# Substitutions in a nanobody against a Crocinitomicaceae four helix bundle protein

A lone phenylalanine on a loop stood out from the otherwise helical site on the target, a four helix bundle protein from Crocinitomicaceae.

Target sequence: MKPNKEILQAKIDARHYSRELIRDVFQATEHFPKNDPERIASQLRKKVLSASSFLAHGTVKHDVDEQKQDLLIVMGELREVLKFITIAHHLRYATDLEKSKVRNSISNVINALDKLVISLGGFE

Starting nanobody (VHH) sequence: QVQLVESGGGLVQVGGSLRLSCVVSGSISSNYPIGWYRQAPGKRREMVADINWLDDLRYAGSVKGRFTISRDNAKKTSYLQMNNVKPEDTGVYYCRLIYLRLYWGQGTQVTVSS

Predicted structure:
Amino acid sequence: MKPNKEILQAKIDARHYSRELIRDVFQATEHFPKNDPERIASQLRKKVLSASSFLAHGTVKHDVDEQKQDLLIVMGELREVLKFITIAHHLRYATDLEKSKVRNSISNVINALDKLVISLGGFE
Amino acid sequence: QVQLVESGGGLVQVGGSLRLSCVVSGSISSNYPIGWYRQAPGKRREMVADINWLDDLRYAGSVKGRFTISRDNAKKTSYLQMNNVKPEDTGVYYCRLIYLRLYWGQGTQVTVSS
Repeated sequence: MKPNKEILQAKIDARHYSRELIRDVFQATEHFPKNDPERIASQLRKKVLSASSFLAHGTVKHDVDEQKQDLLIVMGELREVLKFITIAHHLRYATDLEKSKVRNSISNVINALDKLVISLGGFE
Repeated sequence: QVQLVESGGGLVQVGGSLRLSCVVSGSISSNYPIGWYRQAPGKRREMVADINWLDDLRYAGSVKGRFTISRDNAKKTSYLQMNNVKPEDTGVYYCRLIYLRLYWGQGTQVTVSS
């Protein structure tokens, strides 16, 4: 695959898996208790939407350094999503399956972003 | 500041085995994401195997079933176990941290001979 096609495919994959992650988070949080004093559902939704927003902005920029900066922010937000779904699972708000789906979707996004960062000249 | 040092490269016969090591020095969190890449003469550097920060593993299709990546967090060391090596595995092998700054090791040469 030529380098420009690899970059484009990585962006397509990242956006696809980001949409899957959003779906998994919203489906899981739909069943969380309404009286959630730690606001875990809203934190999960906020973080996954923030990750999606930075991903969308980072993948349309022309400046490679700005793209990489936005993608690093996405990685940080994904760590927050993992933190909150893990807390939700510990509190028994999220089932084993719901945590697993969110975790696997995070992994797919991460793998696409790693490929993108490397393709953007992450070798130097 | 972080440094990566590869070792374990050298000459290996076709069908043989070799284990590469990458020691990470400096301040780094546990579960650091790390990858192995290789570059043959006249070719682009390509991914061989990596471990993301969720500890999920990926392998290039050309090495799947023959190579195994692992990480020892206590020793801050990543390993690439190369089994049943082929002539096309010849190249310079690099390790890399994926998320922070763009950190590469110096590379270690692997040469597969008949």

All structures and changes in binding described here were computed, not measured. Residues were numbered sequentially along each chain, not by an antibody scheme. Every substitution was made in the nanobody, on the running best, and compared with that design.

## 1. L to I at position 54

Changing L to I at position 54, in CDR2, weakened predicted binding. The leucine had rested against target I106, S107 and I110, with a backbone hydrogen bond to R103. The variant could not be placed reliably, but branching nearer the backbone may have fitted this helix less well.

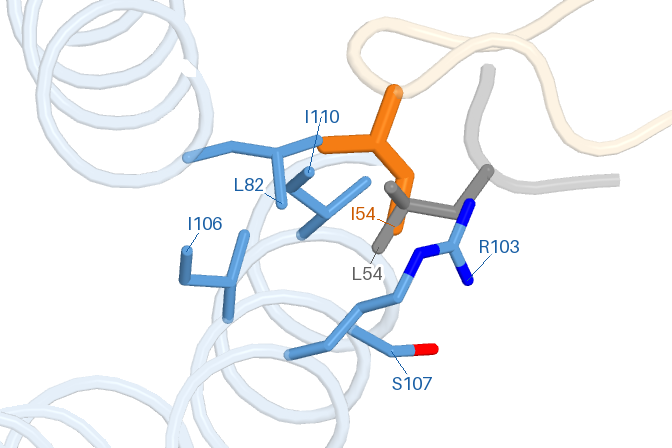
L to I at position 54, with the old side chain in gray, the new one in orange, and target residues including R103, I106, S107 and I110 in blue. The close-ups each come from a single predicted structure, whose polar contacts are dashed; the description keeps to bonds found in a majority of the models.

## 2. L to R at position 54

With L to R at position 54, predicted binding was much weaker. No dependable binding geometry emerged. A long, charged side chain was probably ill suited to the two target isoleucines and to the positive R103 beside them.

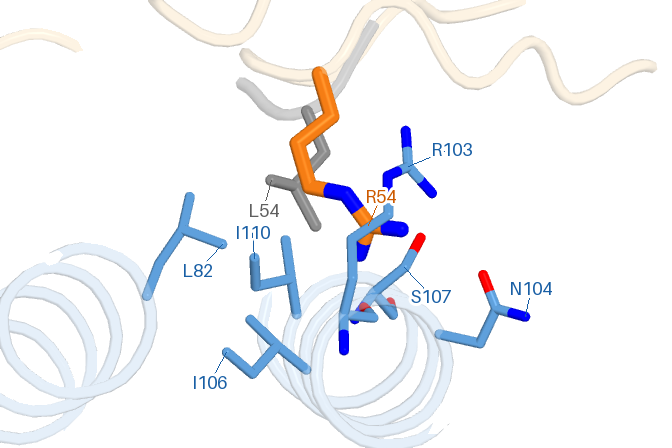
L to R at position 54, overlaid on the earlier pose near target R103, I106 and I110.

## 3. R to S at position 96

Substituting R to S at position 96, in CDR3, gave much weaker predicted binding. The arginine had lain against target I118, which serine was probably too short to reach, although the variant's placement was uncertain.

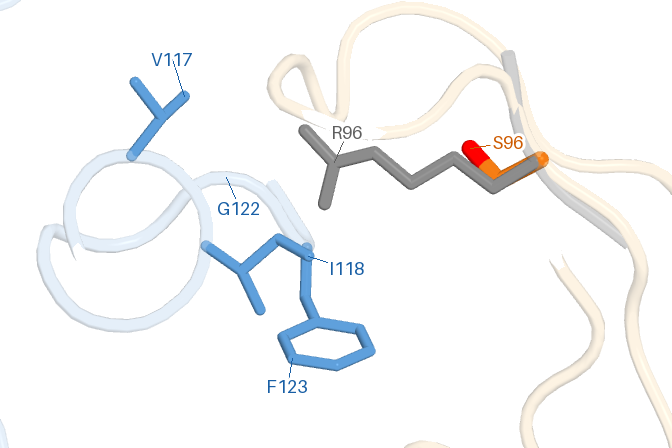
R to S at position 96, overlaid on the earlier pose near target V117, I118 and F123.

## 4. L to Y at position 54

Predicted binding was far weaker after L to Y at position 54. The complex was not modelled with confidence, but a rigid aromatic ring may have been too bulky for the leucine's place beside target I106, S107 and I110.

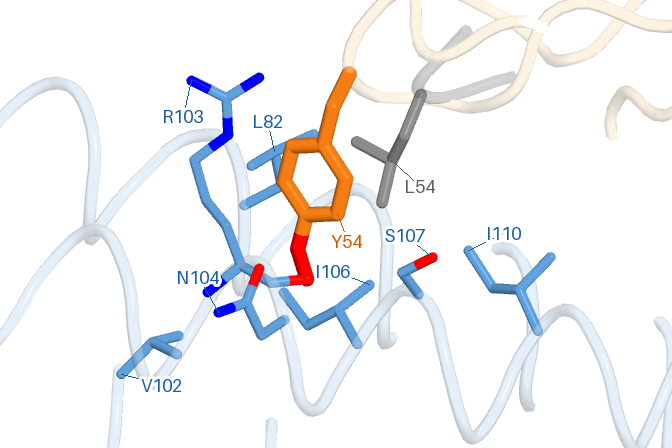
L to Y at position 54, with target L82, R103, I106 and I110.

## 5. L to R at position 102

The CDR3 substitution L to R at position 102 led to weaker predicted binding. The leucine had only grazed target K68, G121 and E124, and the arginine could not be located reliably, so the contacts left the loss unexplained.

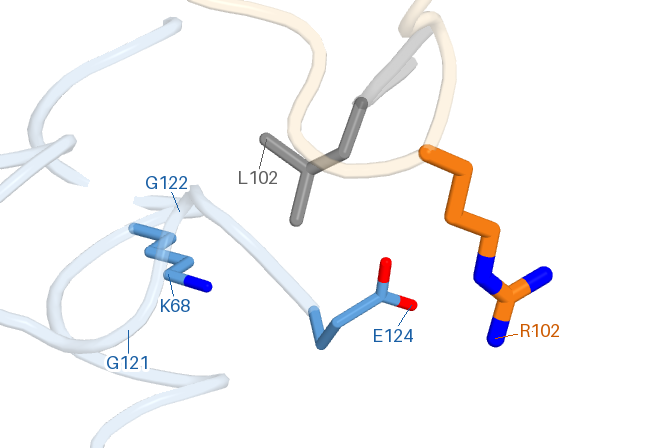
L to R at position 102, overlaid on the earlier pose near target K68, G121 and E124.

## 6. D to Q at position 56

For D to Q at position 56, in CDR2, predicted binding was much weaker. The aspartate had formed a salt bridge with target R103 and a hydrogen bond with S107. The new contacts were uncertain, but neutral glutamine could not have kept the charge pairing.

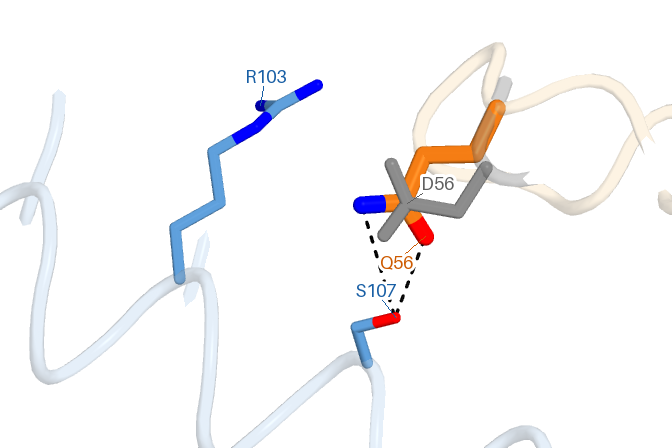
D to Q at position 56, with target R103 and S107.

## 7. Y to I at position 99

Changing Y to I at position 99, in CDR3, made predicted binding weaker. The contacts offered no reason: the tyrosine had no persistent partner on the target, and the variant had no trustworthy pose.

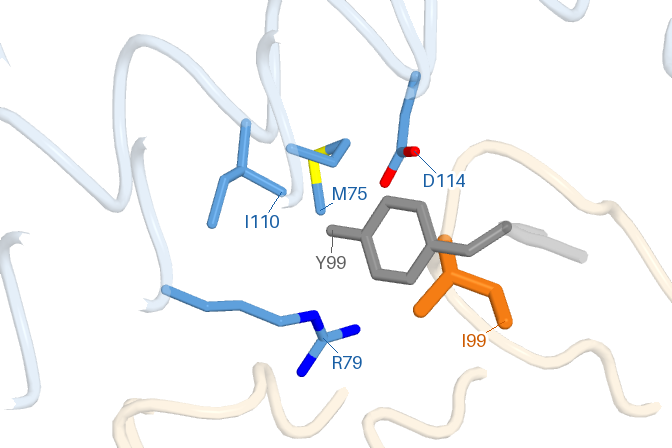
Y to I at position 99, with target M75, R79, I110 and D114.

## 8. L to F at position 102

The variant with L to F at position 102 showed weaker predicted binding. Phenylalanine preserved the hydrophobic character of the leucine at the edge of the interface, so its size may have been the difficulty. No reliable model was available to confirm this.

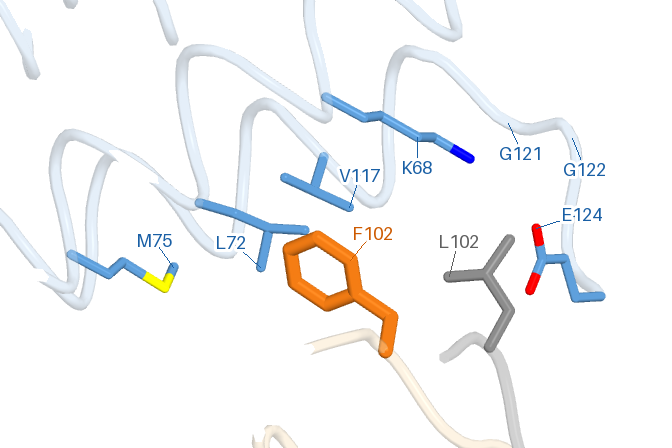
L to F at position 102, with target K68, L72, V117 and E124.

## 9. W to Y at position 53

Predicted binding weakened with W to Y at position 53, in CDR2. The tryptophan had spanned two target helices, touching L78 and R79 on one and I106 and I110 on the other. Tyrosine's placement was unresolved, but its smaller ring may have covered less of this largely hydrophobic surface.

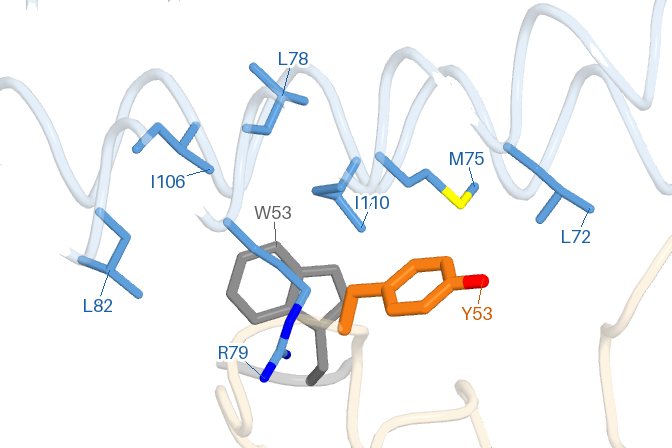
W to Y at position 53, with target L78, R79, I106 and I110.

## 10. D to S at position 56

Substituting D to S at position 56 left predicted binding far weaker, and the starting design remained the running best. The variant had no convincing pose. Serine, like glutamine, could offer hydrogen bonds but no charge, suggesting that the aspartate's attraction to target R103 mattered.

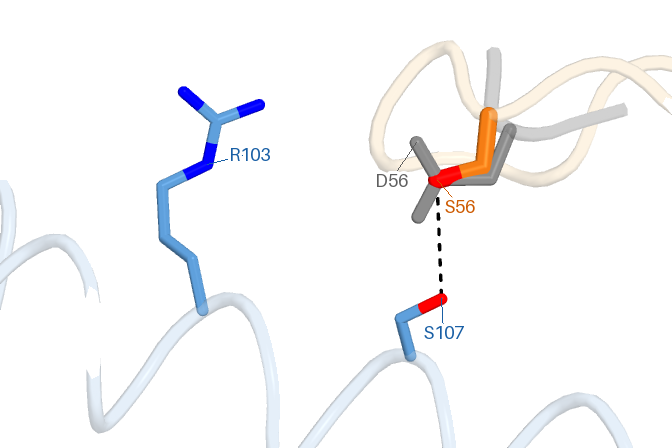
D to S at position 56, with target R103 and S107.

## 11. P to L at position 33

With P to L at position 33, in CDR1, predicted binding was stronger, and this variant became the running best. The proline had made no lasting contact, whereas leucine reached target D114. Binder N31 also settled against target R79 and gained a backbone hydrogen bond to it, perhaps because removing proline freed the loop.

These gains apparently outweighed several costs. Binder D50 came close to the like-charged target D114, binder W53 lost target L78, and binder L54 lost both its hydrogen bond to target R103 and its contact with I110.

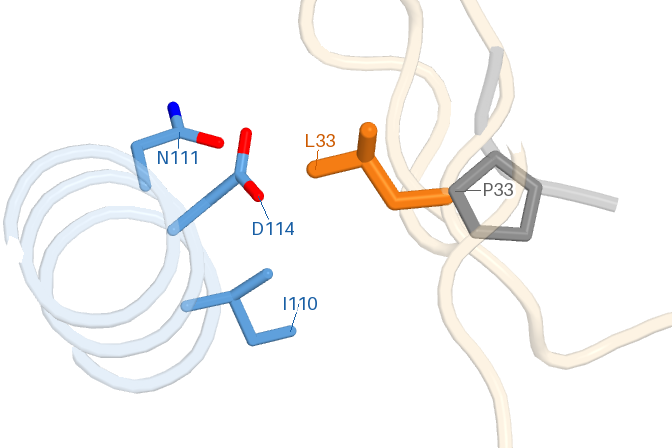
P to L at position 33, with target I110, N111 and D114.

## 12. I to V at position 98

Changing I to V at position 98, in CDR3, made predicted binding much stronger, and V98 was carried forward with L33. In the previous running best, the isoleucine had touched target L72 and M75. Valine kept only M75, while binder L102 gained contacts with target L72 and V117. Trimming one carbon may have let CDR3 sit more snugly on this hydrophobic patch.

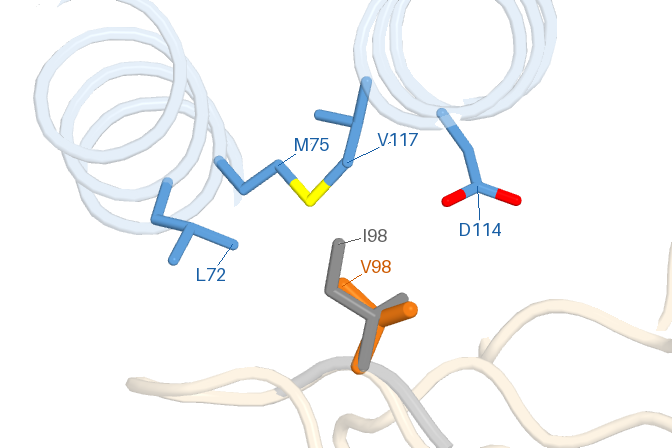
I to V at position 98, with target L72, M75, D114 and V117.

## 13. N to F at position 31

The CDR1 substitution N to F at position 31 gave much weaker predicted binding. Phenylalanine lay across target M75, G76 and R79 but lacked the asparagine's backbone hydrogen bond to R79, and the nanobody shifted.

Binder W53 and L54 regained the contacts lost in variant 11, and binder D50 no longer crowded target D114. However, framework Y37 parted from target I118 and F123. Accommodating the ring at one end of the interface may have pulled the other end away.

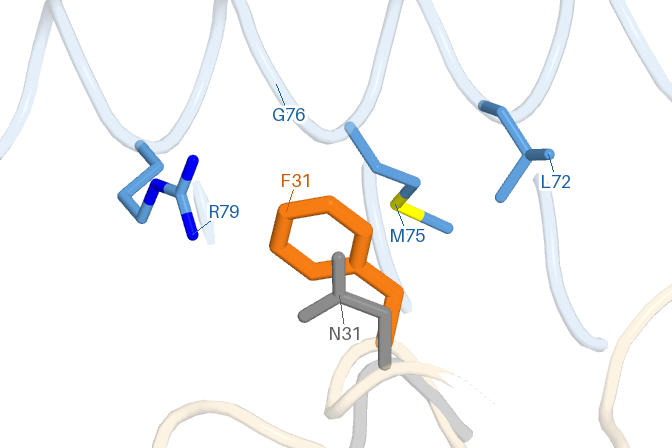
N to F at position 31, with the old binder overlaid on the new pose near target M75, G76 and R79.

## 14. L to I at position 54

When L to I at position 54 was repeated alongside L33 and V98, predicted binding was much weaker. Isoleucine kept the leucine's contacts with target L82, R103, I106 and S107, adding I110 and a backbone hydrogen bond to R103.

Elsewhere, binder D56 gained packing against target S107, but binder D56 and R58 both lost hydrogen bonds to target N111, and binder Y99 lost contact with target R79. The local gains seemed to come at the expense of more valuable interactions.

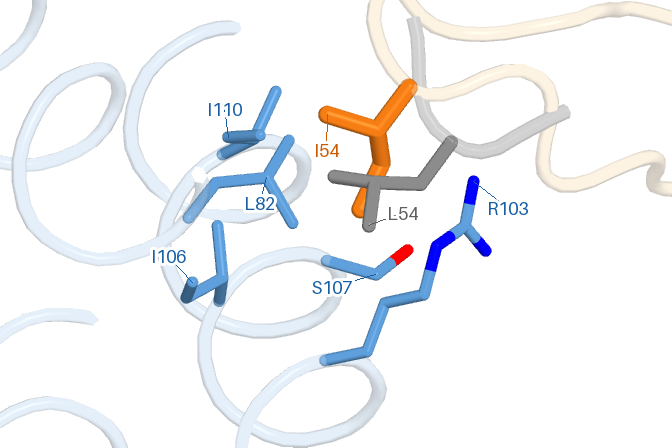
L to I at position 54, with target L82, R103, I106, S107 and I110.

## 15. L to S at position 54

Predicted binding became far weaker with L to S at position 54. The variant could not be positioned with confidence. Small, polar serine presumably failed to replace the leucine's hydrophobic contacts with target L82 and I106.

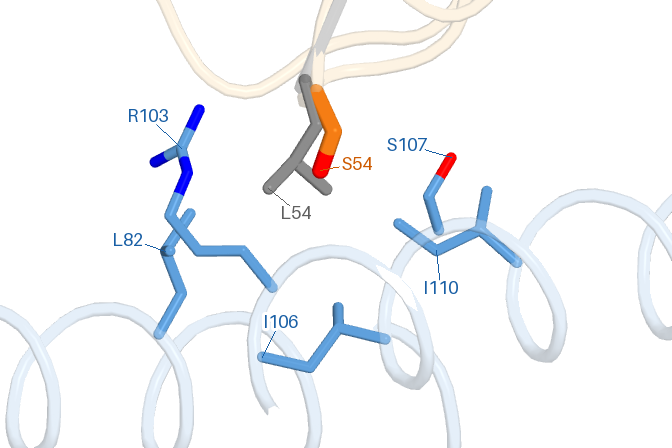
L to S at position 54, overlaid on the earlier pose near target L82, R103 and I106.

## 16. L to V at position 102

After L to V at position 102, predicted binding was essentially unchanged, and the running best kept its leucine. That side chain had contacted target L72 and V117, whereas valine only brushed V117. Those contacts therefore appeared dispensable and were unlikely to explain the gain in variant 12 by themselves.

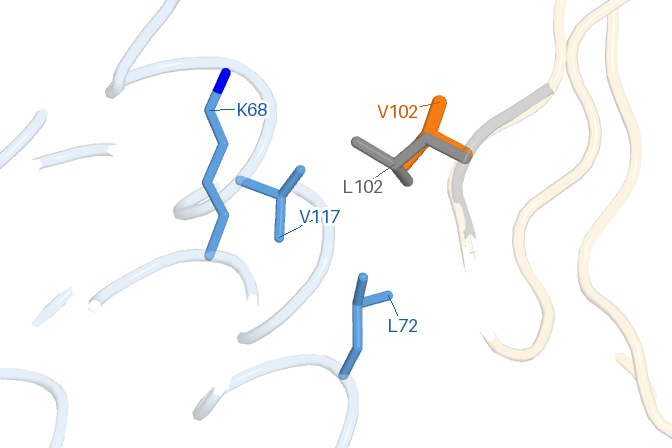
L to V at position 102, with target K68, L72 and V117.

## 17. R to N at position 58

Substituting R to N at position 58, in CDR2, greatly weakened predicted binding. The arginine had lain along target N111, hydrogen bonded to its backbone and formed a salt bridge with D114. Asparagine held no stable contact, probably because it lacked both the reach and the charge.

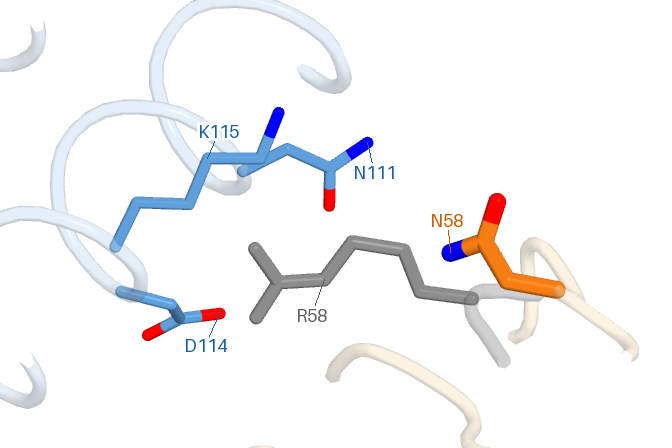
R to N at position 58, with target N111, D114 and K115.

## The final design and the target's preferences

The best design overall carried P to L at position 33 and I to V at position 98, and its predicted binding was much stronger than that of the starting nanobody. Its interface was modelled with confidence.

Final sequence: QVQLVESGGGLVQVGGSLRLSCVVSGSISSNYLIGWYRQAPGKRREMVADINWLDDLRYAGSVKGRFTISRDNAKKTSYLQMNNVKPEDTGVYYCRLVYLRLYWGQGTQVTVSS

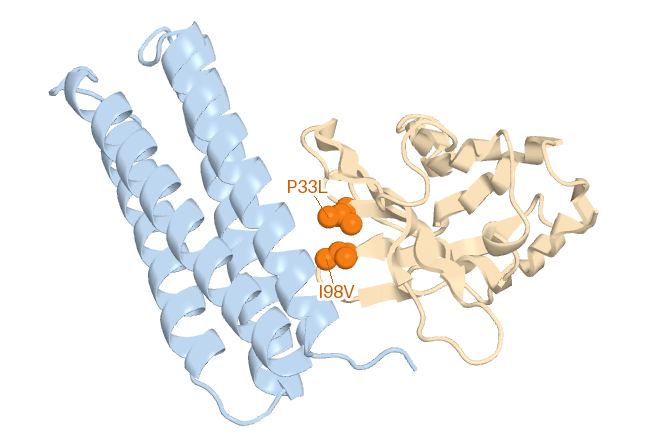
The whole final complex, with the target in pale blue, the binder in pale orange and the side chains that differ from the start as orange spheres.

The predictions favored closely fitted hydrophobic side chains on the target's helices: a broad ring at binder W53 over M75, R79 and I110, leucine at position 54 against L82 and I106, and compact valine at position 98 on M75. Leucine was preferred to proline at position 33, beside target D114. Framework Y37, R45 and W104 gathered around the target's loop residue F123, although none was varied.

Among polar residues, the predictions favored asparagine at position 31 by target R79, aspartate at 56 for hydrogen bonds to target S107 and N111, and arginines at 58 and 96, both paired with target D114 in the final model. They disfavored neutral replacements for those three charges, a change of shape or polarity at position 54, a smaller ring at 53, isoleucine in place of tyrosine at 99, and added bulk at 31 or 102. Extra contacts at one position did not ensure stronger predicted binding when others were lost across the interface.